Antibody Fv variants against a bacterial conjugal transfer protein

The target is a bacterial conjugal transfer protein: MNNLYRIHCPVCRNKTRDRIREDTVLKNYPLYCPKCKQETLIKVKNLQITTITEPDTLDAEPMNL

The starting Fv, with VH and VL each numbered sequentially: VH: EVQLVQSGAEVKKPGESLKISCKGSGYTFTSYFIGWVRQMPGKGLEWMGIIYPRSGFTRYSPSFQGQVTISADKSITTAYLQWSSLKASDTAMYYCARKGRKSGEYRYDLWGQGTLVTVSS VL: DIVMTQTPLSSPVTLGQPASISCRSSQSLEELDDEQLLSWLQQRPGQPPRLLIYEASNRASGVPDRFSGSGAGTDFTLKISRVEAEDVGVYYCMQNFDIPSTFGGGTKVEIK

Predicted complex (target, then binder):
């Protein structure tokens, strides 16, 4: 099945220009919402869209200061 | 001036490693994708893959998955294409090009000058 | 992958005469707002590709108006109204609708 599914902004639910298929896998993808004018990092697998917190956890300050 | 400047021509032997570079300047590097395109001698253009330097998102053409690595260092506005073990069939011209991610920017509007890679015994 | 088919393979043209290049895609390149995610690139001898036309019909900055693009869905055309010597090169259509992006096989424009 090669159906394309439109991704909706996870913040405002407006349509974005991004489309996925059932077998699409995305990691750290920069979803841009033209209404919010915001970039949201997403993960996509099995048509499930998950918002990702910034991947820079290695740069976080240690809590033992 | 807005430009992509690629590293110089390379002459290599089969089995050697190689990393070529594409430096963007004059624009916000982290706001664009960088794609890589191969042109074998006398042949057409082949899309190899793409990177979004801000997040590290990458995607490869199936023909190139596992054959090359695309990476970027956003602190020096540079994208890279690398091989761990070159083959004679890797002899080609390699271009980088930037692509927008916003509505109305889905096009490769800026191209590097190319890097000629020659792999011969 | 979206297959892009270009014709002709070669287009020898008399200076000052028109040239026409066809590109067909294996699936529609139309976005929701009737945008056609199809670009035309020019590659002059010994030079990198350059963007000529985007979204099927929009000329990129600095591209002369003798170049025009048209088409929708799966059928696209690049026209050069009067071929000049500087137009010699290979022309590629390229789709940006889906990943991987794909190119047509190229059309060589040459002066006969």
């Amino acid at each position: 099945m090669n159906n394309l599914y439109r991704i909706h902004c996870p913040v405002c639910r407006n349509k974005t220009r991004d489309r996925i298929r059932e077998d699409t896998v995305l990691k750290n993808y920069p979803l841009y919402c033209p209404k919010c004018k915001q970039e949201t990092l997403i993960k996509v697998k099995n048509l499930q869209i998950t918002t990702i917190t910034e991947p820079d956890t290695l740069d976080a300050e240690p809590m033992n200061l | 001036e807005v430009q992509l400047v690629q590293s110089g021509a390379e002459v290599k032997k089969p089995g050697e490693s190689l990393k070529i570079s594409c430096k963007g300047s004059g624009y916000t590097f982290t706001s664009y994708f960088i794609g890589w395109v191969r042109q074998m001698p006398g042949k057409g253009l082949e899309w190899m893959g793409i990177i979004y330097p801000r997040s590290g998102f990458t995607r490869y053409s199936p023909s190139f998955q596992g054959q090359v690595t695309i990476s970027a260092d956003k602190s020096i506005t540079t994208a890279y294409l690398q091989w761990s073990s070159l083959k004679a069939s890797d002899t080609a011209m390699y271009y980088c090009a930037r692509k927008g991610r916003k509505s109305g920017e889905y096009r490769y509007d800026l191209w590097g000058q190319g890097t000629l890679v020659t792999v011969s015994s | 992958d979206i297959v892009m088919t270009q014709t002709p393979l070669s287009s020898p043209v008399t200076l000052g005469q028109p040239a026409s290049i066809s590109c067909r895609s294996s699936q529609s390149l139309e976005e929701l707002d009737d945008e056609q995610l199809l670009s035309w690139l020019q590659q002059r001898p010994g030079q990198p590709p350059r963007l000529l036309i985007y979204e099927a019909s929009n000329r990129a900055s600095g591209v002369p108006d003798r170049f025009s693009g048209s088409g929708a869905g799966t059928d696209f055309t690049l026209k050069i109204s009067r071929v000049e010597a500087e137009d010699v090169g290979v022309y590629y259509c390229m789709q940006n609708f889906d990943i991987p992006s794909t190119f047509g096989g190229g059309t060589k424009v040459e002066i006969k």

All structures and binding effects described here are predicted by computation, and none has been measured.

Trial 1 makes the change F97Q in VL CDR-L3, and the variant is predicted to bind far worse than the start. VL Phe97 rests against target Arg19 and hydrogen bonds to it through its own backbone. With glutamine, no reliable complex emerges. Since glutamine retains the backbone groups, the missing ring is the likelier cause. The start remains the incumbent.

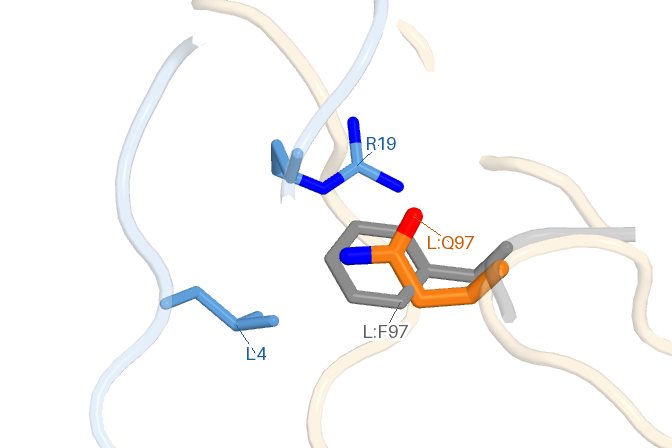
VL F97Q overlaid on the earlier pose near target Leu4 and Arg19, with the old side chain gray, the new one orange and target residues blue. Throughout, dashed lines are the polar contacts of just the one model drawn; some don't hold up in repeat predictions, and the text doesn't count them.

Trial 2, F33Q in VH CDR-H1, ranks far lower than the incumbent and is dropped. VH Phe33 lies against target Pro30, while the glutamine variant cannot be placed with confidence. Aromatic rings pair well with proline, and a flexible polar amide probably makes a poor substitute for that flat surface.

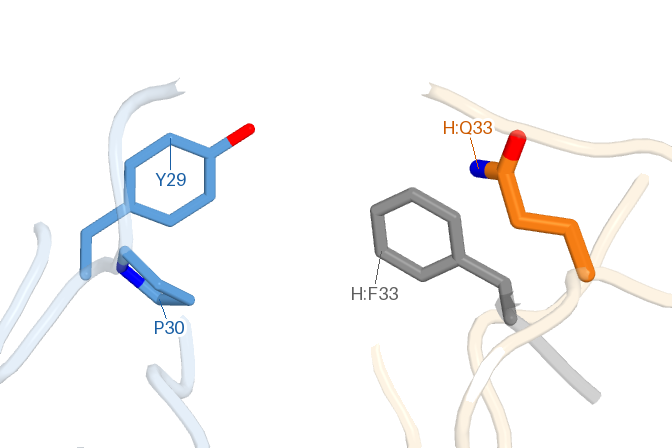
VH F33Q with target Tyr29 and Pro30.

In trial 3, S103R in VH CDR-H3 is predicted to diminish binding sharply. VH Ser103 hydrogen bonds to target Arg17, and the variant has no dependable pose to compare. A long cationic side chain at this spot may crowd or repel the target arginine. Serine stays.

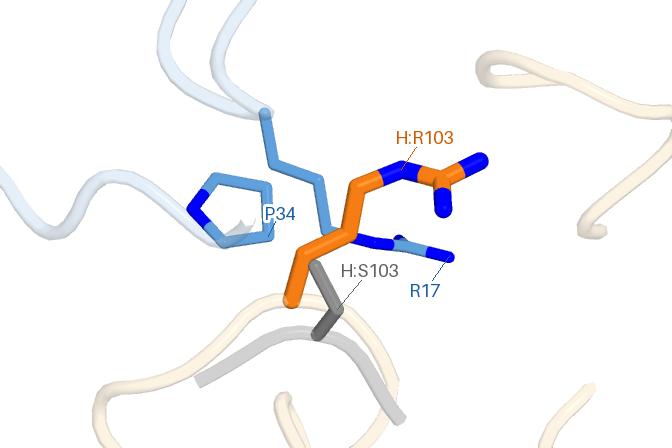
VH S103R overlaid on the earlier pose, with target Arg17 and Pro34.

Trial 4 introduces R54N in VH CDR-H2, and predicted affinity decreases steeply. VH Arg54 forms a salt bridge with target Glu39. Asparagine is shorter and neutral, so loss of that charge pair is a plausible explanation, although the variant's position on the target is uncertain. The incumbent stands.

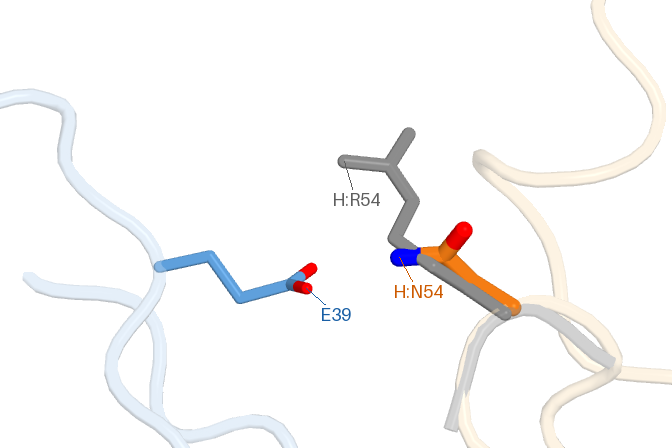
VH R54N overlaid on the earlier pose, with target Glu39.

Trial 5 tries R54S at the same VH position and underperforms in silico. Serine cannot reproduce the salt bridge to target Glu39 either, and again the complex is poorly defined. The penalty is smaller than with asparagine, for reasons the contacts do not reveal. Arginine is retained.

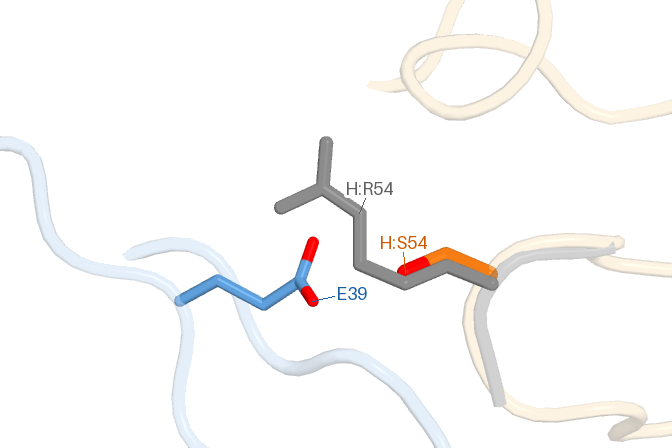
VH R54S overlaid on the earlier pose, with target Glu39.

Trial 6 places F97D in VL CDR-L3 and is predicted to bind worse. An aspartate might seem a natural partner for target Arg19, but no trustworthy pose appears in which a salt bridge replaces the phenylalanine's packing. Charge attraction may explain why the loss is milder than with glutamine, without making up for the ring. The change is discarded.

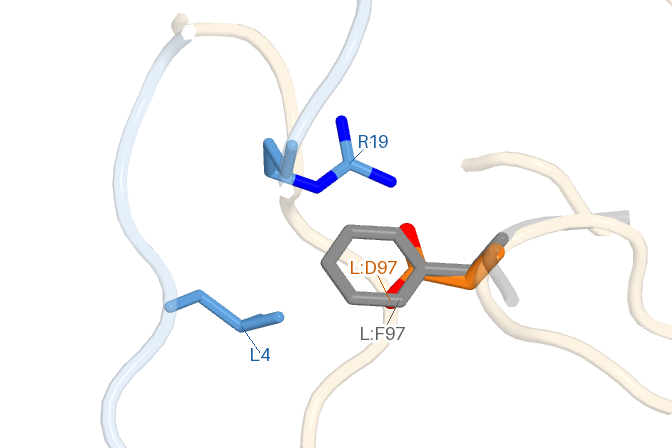
VL F97D overlaid on the earlier pose, with target Leu4 and Arg19.

Trial 7 places F97W in the same VL loop and is predicted to bind better. Tryptophan preserves both the packing and the backbone hydrogen bond with target Arg19, and it also reaches target Leu4. The larger ring system probably helps by covering more nonpolar surface while still offering the arginine an aromatic face. This variant becomes the incumbent.

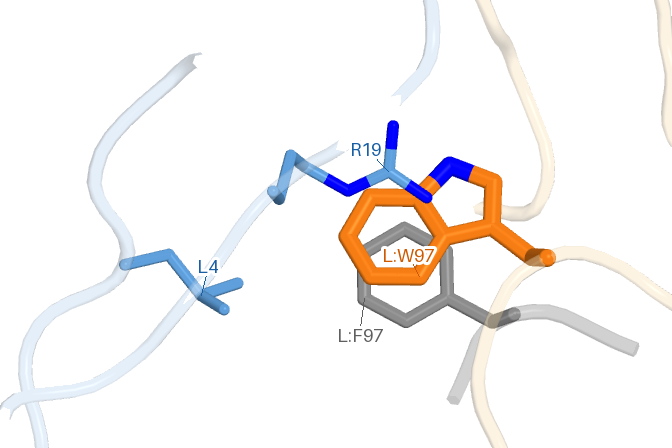
VL F97W with target Leu4 and Arg19.

Trial 8, E30V in VL CDR-L1, ranks higher than the incumbent. Neither glutamate nor valine makes a persistent contact with the target, so the contacts do not explain the gain. An indirect effect on the loop's shape or charge is possible but speculative. VL E30V is carried forward alongside VL F97W.

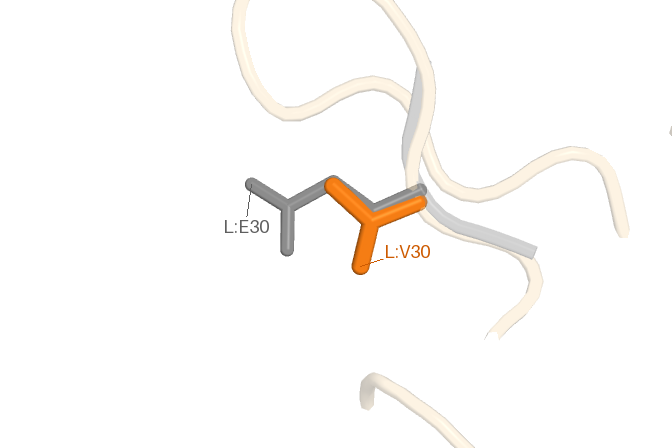
VL E30V, with no target residue near enough to be drawn.

With R54Y in VH CDR-H2, trial 9 is predicted to bind far worse. Tyrosine settles against target Asn28 in place of the arginine's salt bridge to target Glu39, and the binder moves. VH Tyr52 loses its hydrogen bond and packing with target Glu39, and VH Phe33 leaves target Pro30. In the new arrangement VH Tyr52 meets target Tyr29, while VH Arg59 pairs with target Asp23 but also approaches the positively charged target Arg21. These rearrangements suggest that VH Arg54 helps hold its neighbours in register. The incumbent is kept.

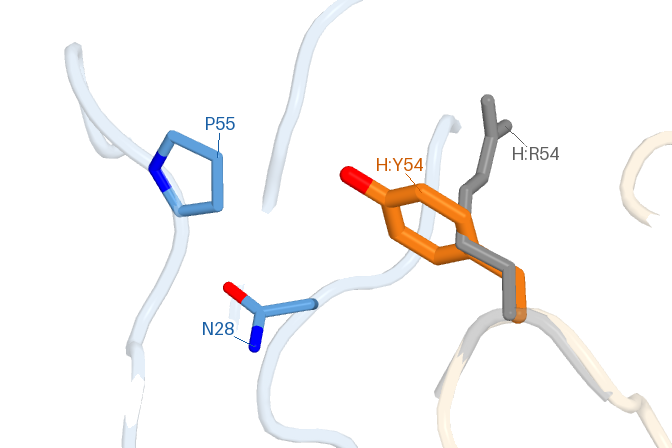
VH R54Y with target Asn28 and Pro55, the earlier binder superposed on the new pose.

With Y106R in VH CDR-H3, trial 10 outperforms the incumbent in silico. The tyrosine lies against the side of target Arg17. Arginine maintains contact with that residue and adds a hydrogen bond to its backbone. This brings two positive charges close together, but the new bond may outweigh the repulsion, perhaps helped by acidic VL residues around target Arg17. The incumbent now carries VH Y106R and VL E30V+F97W.

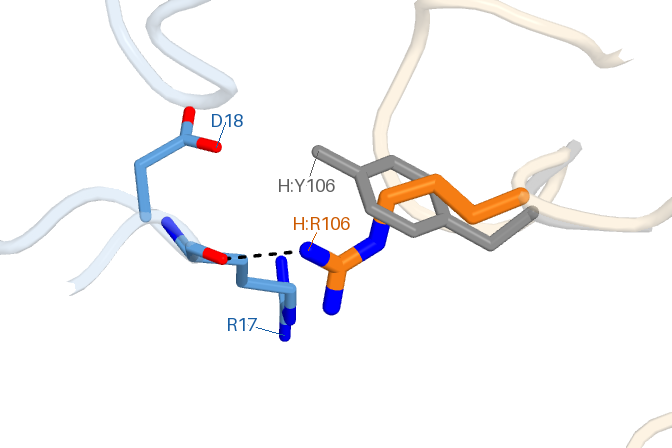
VH Y106R with target Arg17 and Asp18.

Trial 11 makes the change F57L in VH CDR-H2, and predicted affinity decreases greatly. VH Phe57 spans target Leu26, Asn28, Tyr29 and Pro30, along a strand. The leucine variant finds no convincing placement. Hydrophobicity alone seems insufficient here, probably because a smaller, branched side chain cannot cover the strand as a flat ring does. Phenylalanine stays.

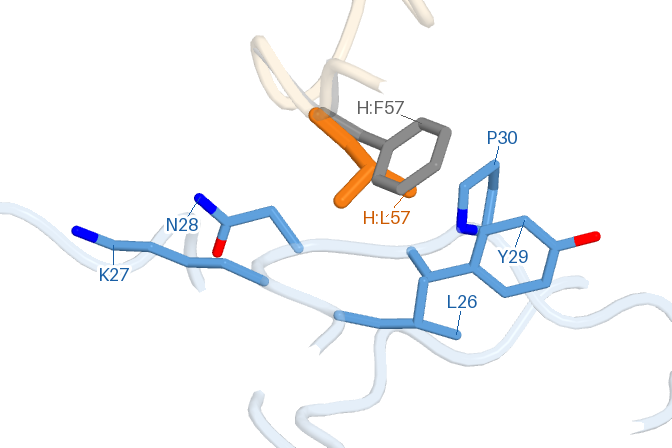
VH F57L overlaid on the earlier pose, with target Leu26 through Pro30.

Trial 12, K102T in VH CDR-H3, ranks about level with the incumbent. Lysine and threonine both sit against target Tyr32, which suggests that this contact needs neither the length nor the charge of lysine. With no clear advantage, the change is not carried forward.

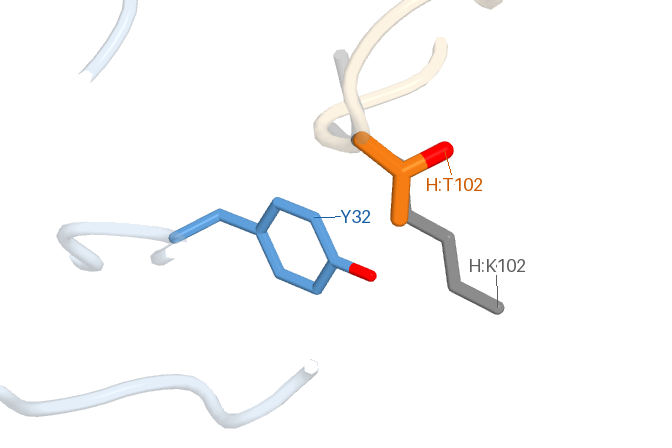
VH K102T with target Tyr32.

In trial 13, E31Q in VL CDR-L1 is predicted to diminish binding. VL Glu31 forms salt bridges with target Arg6 and Arg19 and leans on target Arg17, whereas glutamine only grazes target Leu4. The binder repositions, bringing target Arg19 into a salt bridge with VL Asp33 but also near the like charge of VH Arg106. VL Leu32 trades its packing against target Arg6 and Arg17 for a backbone hydrogen bond to the former, and VH Arg59 leaves target Leu26. Because glutamine is close to glutamate in size, the lost charge is the likely cause. The incumbent holds.

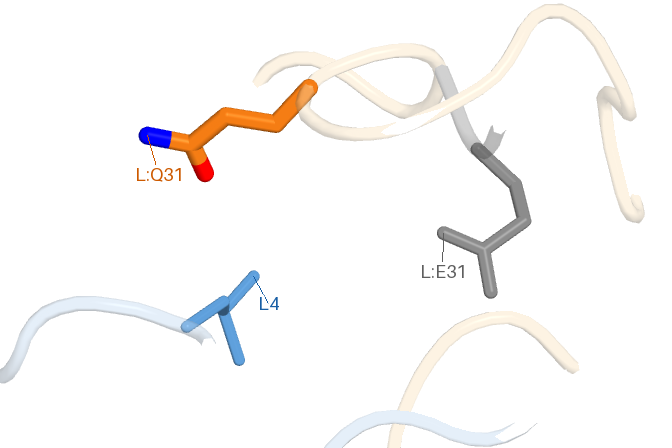
VL E31Q with target Leu4, the earlier binder superposed on the new pose.

Trial 14 introduces R54G in VH CDR-H2 and ranks far lower. The salt bridge to target Glu39 disappears, and glycine makes no lasting contact of its own. As the binder shifts, VH Phe33 parts from target Pro30 and VH Tyr52 from target Glu39, just as with R54Y. VH Arg59 gains a salt bridge to target Asp23, and VH Arg101 reaches target Tyr29 and the backbone of target Pro30, apparently without compensating. Small, polar and aromatic replacements all lose ground, pointing to a need for arginine's charge and reach. The change is dropped.

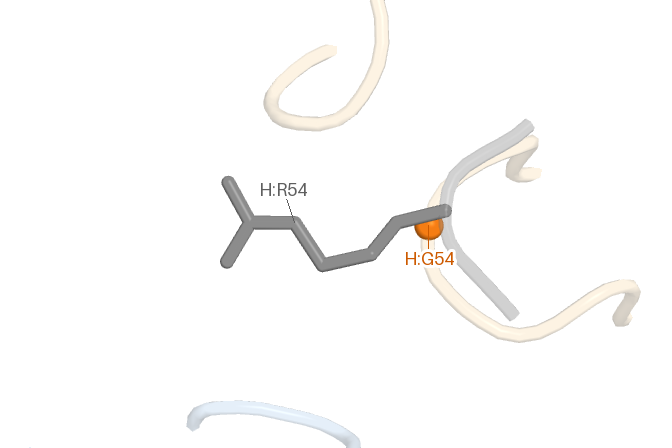
VH R54G, the earlier binder superposed on the new pose, with no target residue near enough to be drawn.

Trial 15 tries E31V in VL CDR-L1 and underperforms heavily in silico. Valine touches target Arg19 but cannot form the glutamate's salt bridges to target Arg6 and Arg19. Elsewhere, VH Arg59 exchanges its contact with target Leu26 for a hydrogen bond to the backbone of target Val25. VH Arg106 again comes near target Arg19, so removing the acid may leave a cluster of positive charges poorly balanced. Glutamate is retained.

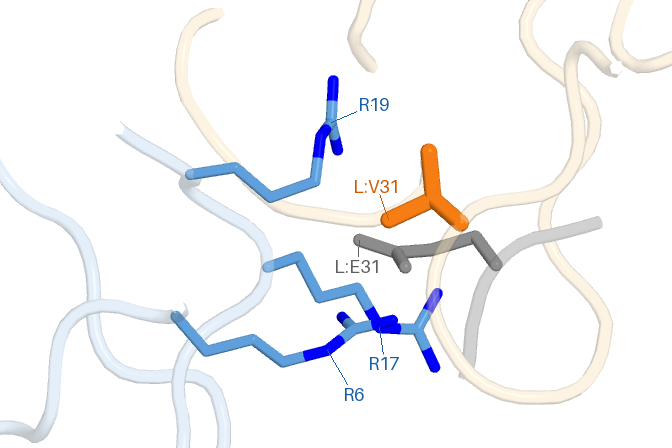
VL E31V with target Arg6, Arg17 and Arg19.

Trial 16, E31Y at the same VL position, is predicted to bind far worse. Tyrosine lies against target Arg17 and Arg19 and hydrogen bonds to the backbone of the former, but the glutamate's salt bridges are gone and the pose moves. Target Arg17 also loses its salt bridge with VL Asp33 and its packing with VH Arg106, and VH Arg59 leaves target Leu26. Hydrogen bonds appear from the VH Ser55 backbone to target Asn28 and from VH Ser103 to target Arg17, and VL Leu32 meets target Arg19. These additions seem unable to replace the charge pairing, and the incumbent stands.

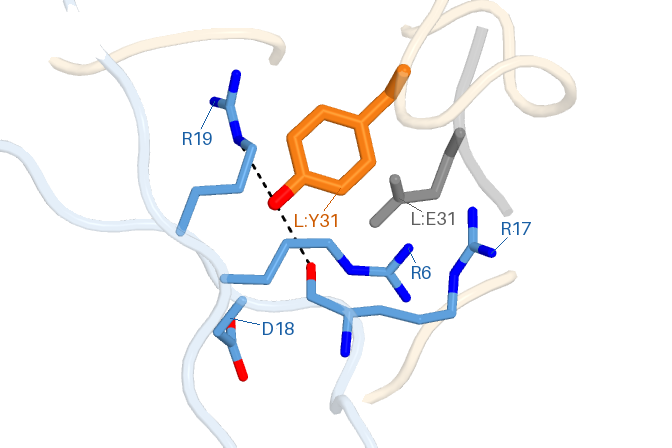
VL E31Y with target Arg6, Arg17, Asp18 and Arg19.

The best design overall is the trial 10 variant, combining VH Y106R with VL E30V+F97W. It ranks far higher than the start, and its interface is modelled with confidence.

Its sequence: VH: EVQLVQSGAEVKKPGESLKISCKGSGYTFTSYFIGWVRQMPGKGLEWMGIIYPRSGFTRYSPSFQGQVTISADKSITTAYLQWSSLKASDTAMYYCARKGRKSGERRYDLWGQGTLVTVSS VL: DIVMTQTPLSSPVTLGQPASISCRSSQSLVELDDEQLLSWLQQRPGQPPRLLIYEASNRASGVPDRFSGSGAGTDFTLKISRVEAEDVGVYYCMQNWDIPSTFGGGTKVEIK

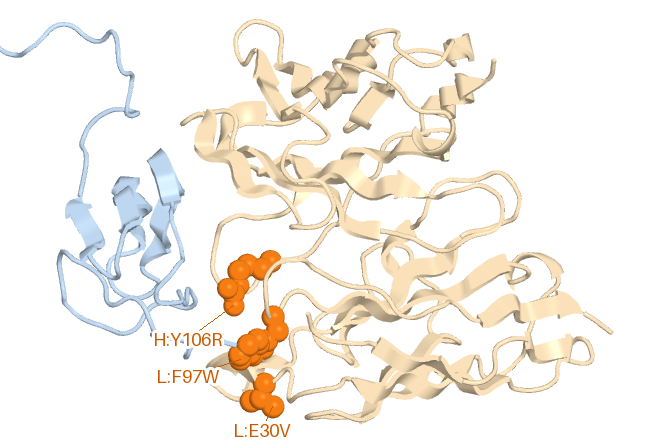
The whole final complex, with the target pale blue, the binder pale orange and the side chains that differ from the start as orange spheres.

The predictions favor a binder that meets the target's strands with aromatic rings and a well-placed positive charge. That means VH Phe33 on target Pro30, VH Phe57 across target Leu26 and Asn28 to Pro30, and VH Arg54 paired with target Glu39. VH Tyr52 and Arg101 also engage that glutamate, though neither is varied here. VH position 102 is more tolerant, accepting lysine or threonine against target Tyr32.

On the target's arginine-rich loops, the predictions favor glutamate at VL 31 to bridge target Arg6 and Arg19, and a large aromatic at VL 97, with tryptophan ahead of phenylalanine. VL Asp33, Glu35 and Asp98 supply further modelled salt bridges. Valine is preferred to glutamate at VL 30, without an evident contact to explain it. Near target Arg17, placement matters as well as charge: arginine is favored at VH 106, where it reaches the target backbone, but strongly disfavored in place of VH Ser103. The changes to avoid, according to these predictions, are those that neutralize VH Arg54 or VL Glu31, or remove the ring at VH 33, VH 57 or VL 97, even when the replacement offers new contacts or a seemingly complementary charge.